Refining a nanobody against Ribonuclease Z

A glutamate sat beside a pair of isoleucines on a helix of Ribonuclease Z from a Flavobacteriales bacterium, placing a negative charge at the edge of a hydrophobic patch. This was the site for a 112-residue nanobody. All structures here were computed models, and all binding outcomes were predictions drawn from them rather than measurements.

Target sequence: MKIEHSENFVIVKKDTNQLENFIISLETKINNQLRDKNMIIDLLDFSELTSDLLKLFLKLIVICQKSNNSFVIVNNHINLNEVSDEMMVVPTIQEAKDIVEMEIIERELGM

Starting binder: EVQLVESGGGLVQAGGSLRLSCVASGITFGNGIGAWYRQPPGNERDWVATIYGDITVYADSVKGRFTVSRDNAKNTLYLQMNSLEPEDTATYYCWDNYDEIWGQGTLVTVSS

Folding the sequences together gives this model.
């Protein structure tokens, strides 16, 4: 996995890792090195992604929600009508950045 | 040392059922992801099912017929296979996240 740090978030890219390995590595980092970070998960290169496979991220989403942090998935191949309501999936990195920044403002206003 | 040992394969007629087991040592399934893969004769290894906490996901070809589960007390991953079809003939492997270790697998042959 590749990790890019920014002021308000980190971008974690799935590269050649098997999805299961990626998810476990991500869980470990979220609980340690990336604790309390807003997360953008870049899955643009994952052409085999399905709405069912996205369910594997639900545990990670709950972890981030409990620490009051954003978790936004980036993929442009999935049928969004089939995605669970708990998930924020957007087609571009820029939209993910915009979502994270909006959510930070909402949290600061007590919304 | 990390080891995964698959068992429960065999010859079964179409429409039949088998339960595969995968016993792990050196790692613990209960804290992570367990998965089943299969390699049909002459083909590449294909994903079958994954369990992560309470979440289970399945390949479309096995939905409704296969159930993945685990027993944390026995550190064992299971694959219950029902309504077996000849297309399910393959060597079945369990997988964990530790060093991508694969066992020797367990052969399932479904005859028509």
């Amino acid at each position: 996995m590749k990790i890019e740090h920014s002021e308000n978030f980190v971008i974690v890219k799935k590269d050649t890792n098997q999805l299961e390995n990626f998810i476990i590595s991500l869980e470990t980092k979220i609980n340690n090195q990336l604790r309390d970070k807003n997360m953008i998960i870049d899955l643009l290169d994952f052409s085999e992604l399905t709405s069912d496979l996205l369910k594997l991220f639900l545990k990670l989403i709950v972890i981030c929600q409990k620490s009051n942090n954003s978790f936004v998935i980036v993929n442009n191949h999935i049928n969004l009508n089939e995605v669970s309501d708990e998930m924020m999936v957007v087609p571009t990195i820029q939209e993910a950045k915009d979502i994270v920044e909006m959510e930070i403002i909402e949290r600061e206003l007590g919304m | 040392e990390v080891q995964l040992v698959e068992s429960g394969g065999g010859l079964v007629q179409a429409g039949g059922s088998l339960r595969l087991s995968c016993v792990a040592s050196g790692i613990t399934f209960g804290n992570g992801i367990g998965a089943w893969y299969r390699q049909p004769p002459g083909n590449e290894r294909d994903w079958v099912a994954t369990i992560y906490g309470d979440i289970t996901v399945y390949a479309d070809s096995v939905k409704g017929r296969f159930t993945v589960s685990r027993d944390n007390a026995k550190n064992t991953l299971y694959l219950q296979m029902n309504s077996l079809e000849p297309e399910d003939t393959a060597t079945y492997y369990c997988w964990d996240n530790y060093d991508e270790i694969w066992g020797q697998g367990t052969l399932v042959t479904v005859s028509s």

Numbering ran sequentially along each chain, not by an antibody scheme. At the start, binder T50 hydrogen-bonded to that glutamate, target E20, while binder I33 and W95 lay against it. Binder Y52 and I55 reached a second helical stretch, around target K55 to K59. Each mutant was built on the running best, initially this design.

With N31R and W95H, the binder was predicted to bind less avidly. N31 in CDR1 had only grazed target E27, whereas W95 in CDR3 had covered target Q18, E20 and N21. Histidine's smaller ring may have covered less, but the mutant could not be placed reliably, and neither mutation was tested alone.

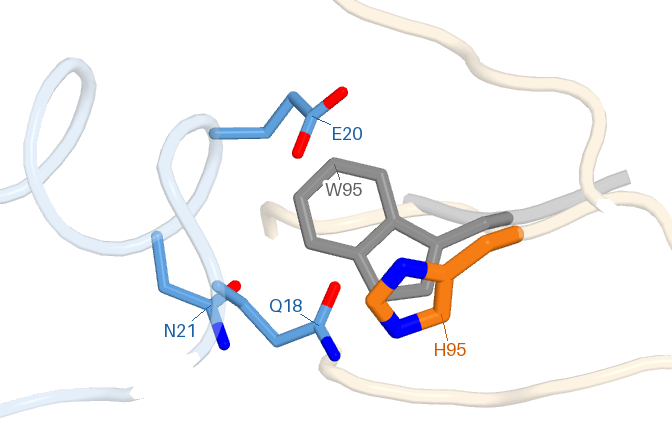
W95H beside target Q18, E20 and N21, with the old side chain gray, the new one orange and target residues blue. Here and below, any dashes link polar atoms that lie close in one sampled model; only those that persist from model to model count as bonds in the text.

As for N31S, predicted binding was essentially unaffected. The asparagine's glancing touch on target E27 gave way to no lasting contact, suggesting that it had contributed little. The starting design stayed.

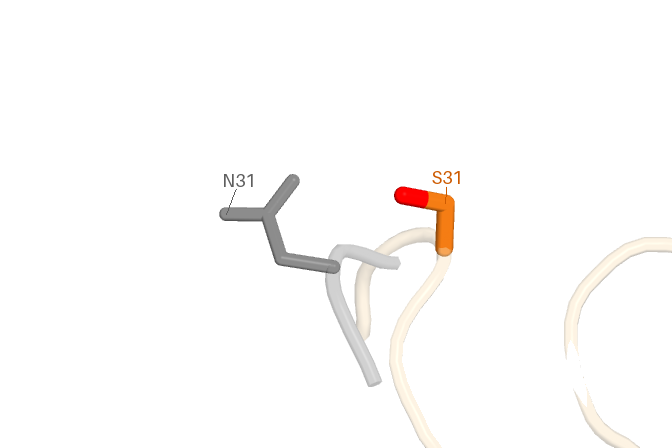
N31S, with no target residue near enough to be drawn.

When I33M, Y52F and W95T were made, the binder was expected to bind worse. I33 in CDR1 had rested on target E20, I23 and I24, and Y52 in CDR2 had hydrogen-bonded to target E27. Phenylalanine lacked the hydroxyl for that bond, and threonine lacked tryptophan's broad face. Either loss might have mattered, but no dependable complex emerged.

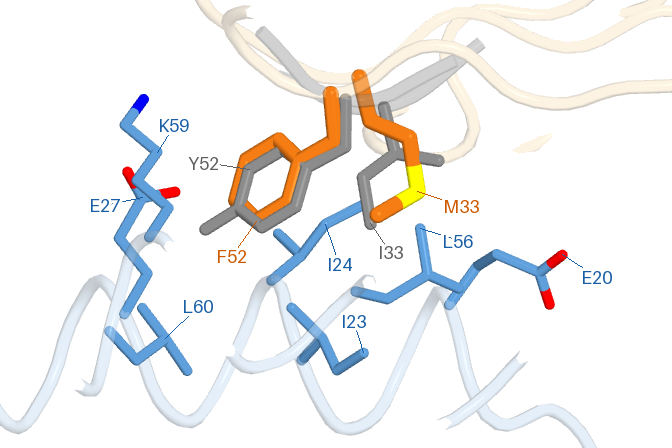
Y52F and I33M among target E20, I23, I24, E27 and L56.

Following G32T, I33V and I55V, the modelled binder bound about as tightly as the running best, which was retained. Binder position 32 still only brushed target I24. The shorter V33 lost target I23, and V55 in CDR2 lost target L58 while keeping K55. Those contacts seemed dispensable, at least in this combination.

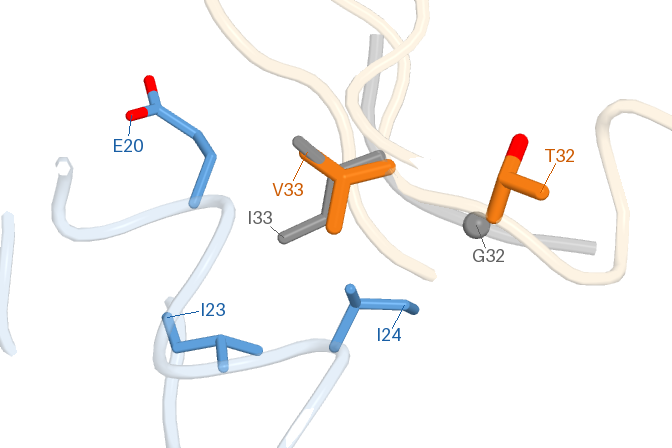
I33V and G32T near target E20, I23 and I24.

After I55V and N97L, the binder was predicted to hold on more loosely than the running best. N97 in CDR3 had leaned on target I24, and the mutant's contacts were uncertain. Suspicion fell on the bulkier, nonpolar leucine, since I55V had just been tolerated, though in different company.

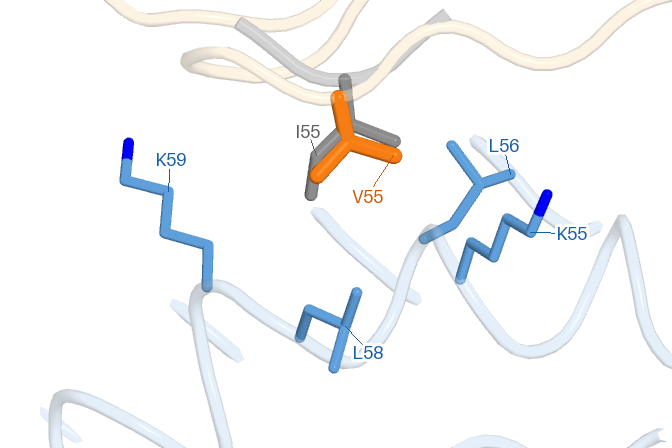
I55V beside target K55, L56, L58 and K59.

N31Y, T50N and I55Y greatly weakened predicted binding. Asparagine may have disturbed the hydrogen bond from T50 in CDR2 to target E20, or tyrosine may have crowded target K55 and L58, where I55 had sat. Without a trustworthy arrangement of the two chains, the cause remained open.

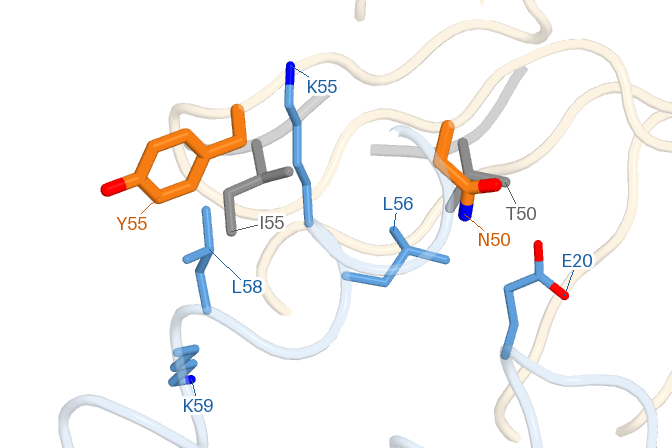
T50N and I55Y with target E20, K55 and L58.

With T50K, Y52W and E100Y, the binder was expected to bind more avidly. K50 replaced the hydrogen bond to target E20 with a salt bridge and also lay against target L53. W52 gave up the hydrogen bond to target E27 but kept the tyrosine's packing and extended it to target I24 and L60. In CDR3, Y100 lost the glutamate's hydrogen bond to target N21 and found no steady partner. Elsewhere, binder Y58 gained a backbone hydrogen bond to target D52, while binder W95 and N97 slipped off target N21 and I24, respectively. Charge pairing and broader hydrophobic cover plausibly outweighed the losses, although no mutation could be credited alone. All three were carried forward.

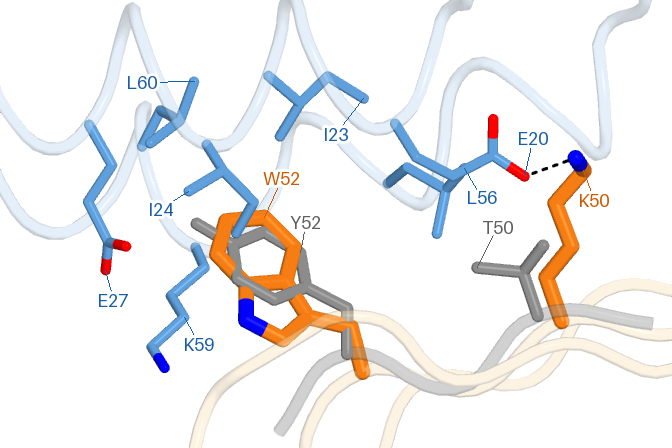
Y52W and T50K among target E20, I23, I24, E27, L56, K59 and L60.

In the case of W95Y, predicted binding improved. Tyrosine preserved the packing against target Q18 and E20 and added a hydrogen bond to target N21, while binder N97 returned to target I24. A ring tipped with a hydroxyl apparently suited this polar edge, and Y95 joined the running best.

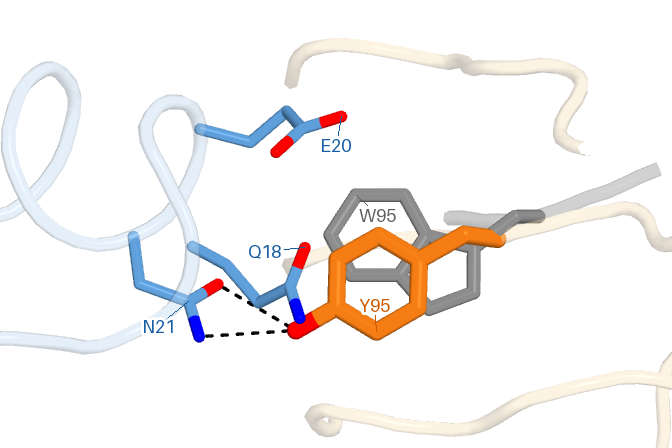
W95Y beside target Q18, E20 and N21.

Once I33L and K50R were made, the binder was predicted to bind far worse. L33 kept the isoleucine's partners. R50 still formed a salt bridge with target E20 but touched target L19 instead of L53, and binder Y58 lost its backbone bond to target D52. Altered shape at either position may have shifted the fit, even with charge and hydrophobicity conserved.

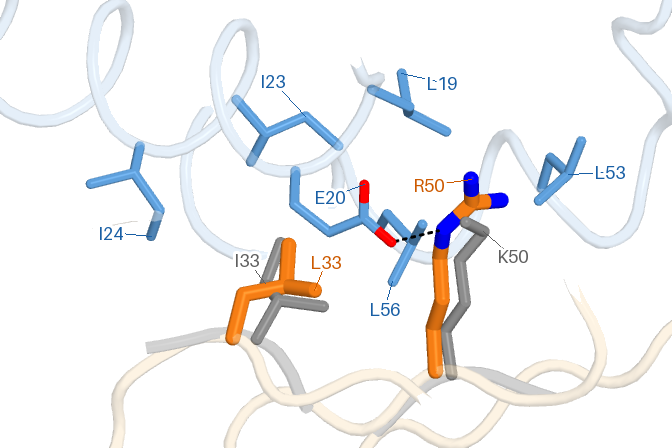
K50R and I33L among target L19, E20, I23, I24 and L53.

Following K50R, Y58W and Y100R, the modelled binder bound far less tightly. In the running best, K50 had paired with target E20, Y58 in CDR2 had bonded to target D52, and Y100 had settled against target N21. The new contacts could not be assigned. Arginine at 50 had now appeared in two large losses, which implicated it without isolating it.

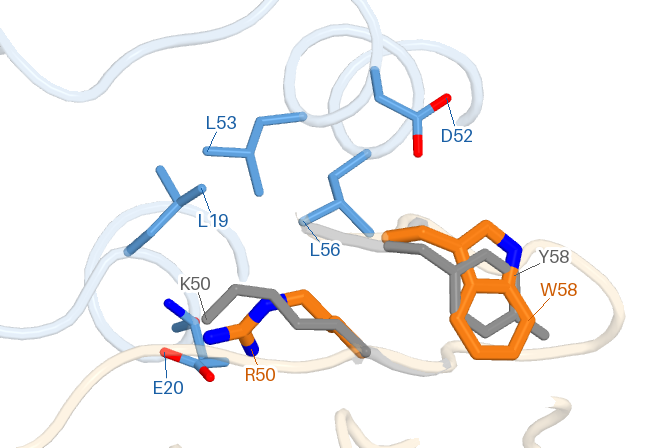
K50R and Y58W, laid onto the earlier design's pose, near target L19, E20, D52 and L53.

After V57I, the binder was expected to hold on much more loosely than the running best. This CDR2 position touched target D52, L53, K55 and L56 both before and after. However, binder Y58 lost its backbone bond to target D52, and binder D60 came near that like charge. The extra carbon may have strained a snug fit, though the contacts alone hardly explained so large a loss.

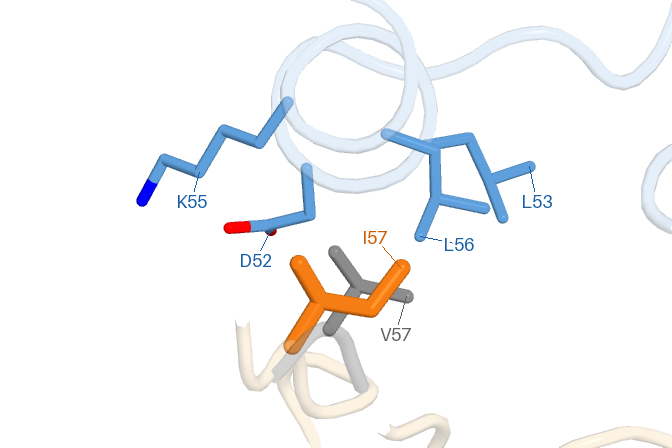
V57I against target D52, L53, K55 and L56.

Y58M and N97T strengthened predicted binding, and both were kept. M58 made no stable target contact, forfeiting the backbone bond to target D52. T97 still rested on target E20 and I24 but lacked the asparagine's hydrogen bond to the E20 backbone. Binder K50 and V57 lost some packing, and binder D60 approached target D52. These contacts did not explain the gain. They did suggest that the same changes around D52 had not been enough to account for the V57I result.

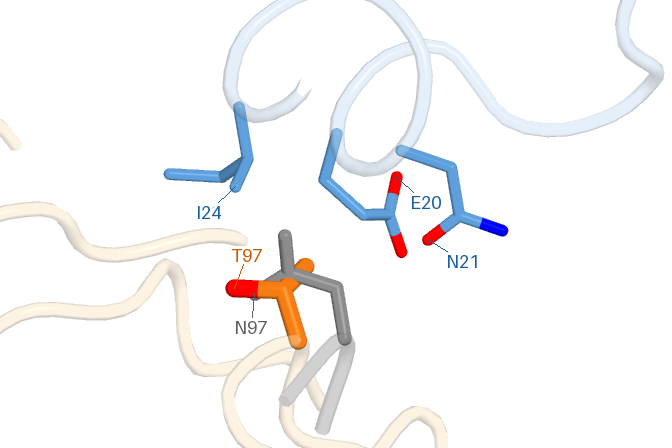
N97T beside target E20, N21 and I24.

With N31H, I55V and Y95F, the binder was predicted to bind far less avidly, and its position on the target was unresolved. N31 had only skimmed target I24, and I55 had lain against target K55 and L58. Phenylalanine could not supply the hydrogen bond from Y95 to target N21, a plausible cause but not a proven one.

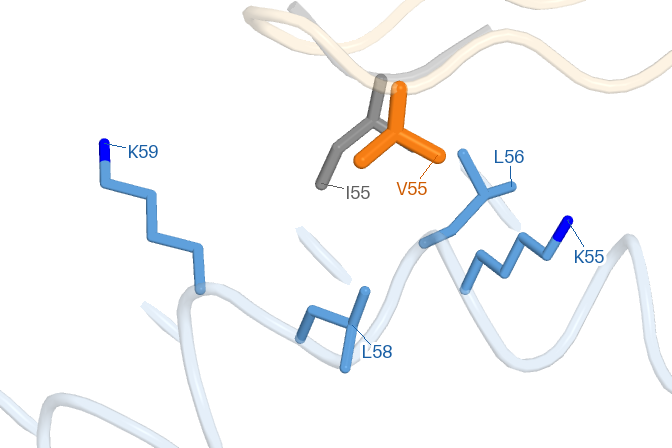
I55V near target K55, L56, L58 and K59.

As for G32A and T97N, predicted binding suffered badly. A32 in CDR1 lost the glycine's faint contact with target I24, while N97 regained its bond to the backbone of target E20. Restoring a hydrogen bond thus guaranteed nothing. The result fitted a preference for threonine at 97, although alanine could have contributed.

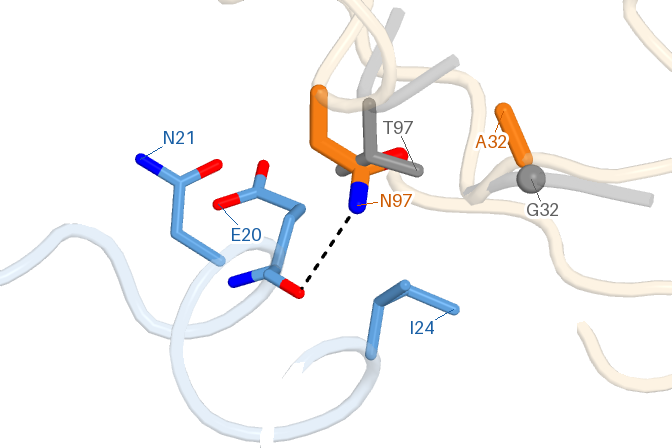
T97N and G32A near target E20, N21 and I24.

When Y100N was made, the binder was expected to bind much worse. Tyrosine had pressed against target N21, which asparagine scarcely reached, and binder T97 also lost target I24. The large ring probably both covered this edge of the site and helped position CDR3.

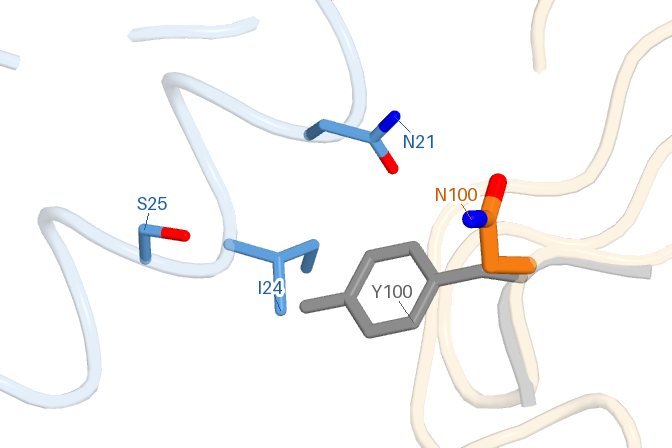
Y100N beside target N21, I24 and S25.

K50S, Y95E and T97M sharply weakened predicted binding and left no credible complex. Serine could not form the lysine's salt bridge with target E20, and glutamate put a like charge where Y95 had lain against E20 and bonded to target N21. Methionine also needed more room than T97 beside target I24. Any of these could have contributed.

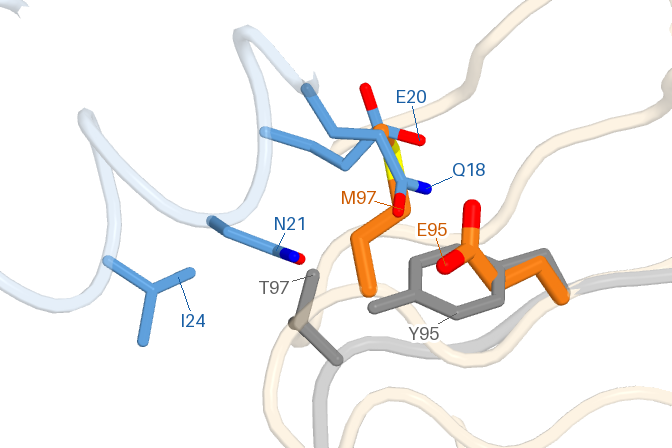
T97M and Y95E, laid onto the earlier design's pose, near target Q18, E20, N21 and I24.

The best design overall carried T50K, Y52W, Y58M, W95Y, N97T and E100Y. It was predicted to bind far better than the start, with a confidently modelled interface.

Final binder: EVQLVESGGGLVQAGGSLRLSCVASGITFGNGIGAWYRQPPGNERDWVAKIWGDITVMADSVKGRFTVSRDNAKNTLYLQMNSLEPEDTATYYCYDTYDYIWGQGTLVTVSS

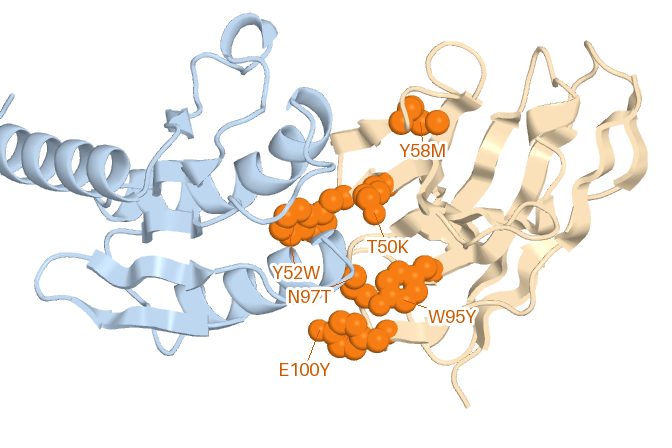
The whole final complex, with the target pale blue, the binder pale orange and side chains that differ from the start as orange spheres.

The predictions favored a binder that surrounded target E20 and covered the neighboring hydrophobic patch. In CDR2, that meant lysine at 50 for the salt bridge, tryptophan at 52 across target I23, I24 and L56, and a compact valine at 57. In CDR3, it meant tyrosines at 95 and 100 beside target N21, with a small threonine at 97. Single mutations supported the choices at 57, 95 and 100, whereas the others were judged only in combination. Aliphatic side chains at binder 33 and 55 completed the packing, and the unmutated framework contributed Y37 against target Q18 and E20, W47 against target L53, and K63 paired with target D52.

The predictions disfavored enlarging V57 to isoleucine or shrinking Y100 to asparagine. They also went against every combination that replaced K50, even with arginine, or put anything but tyrosine or tryptophan at 95. Side-chain fit appeared to matter more than simply accumulating hydrogen bonds.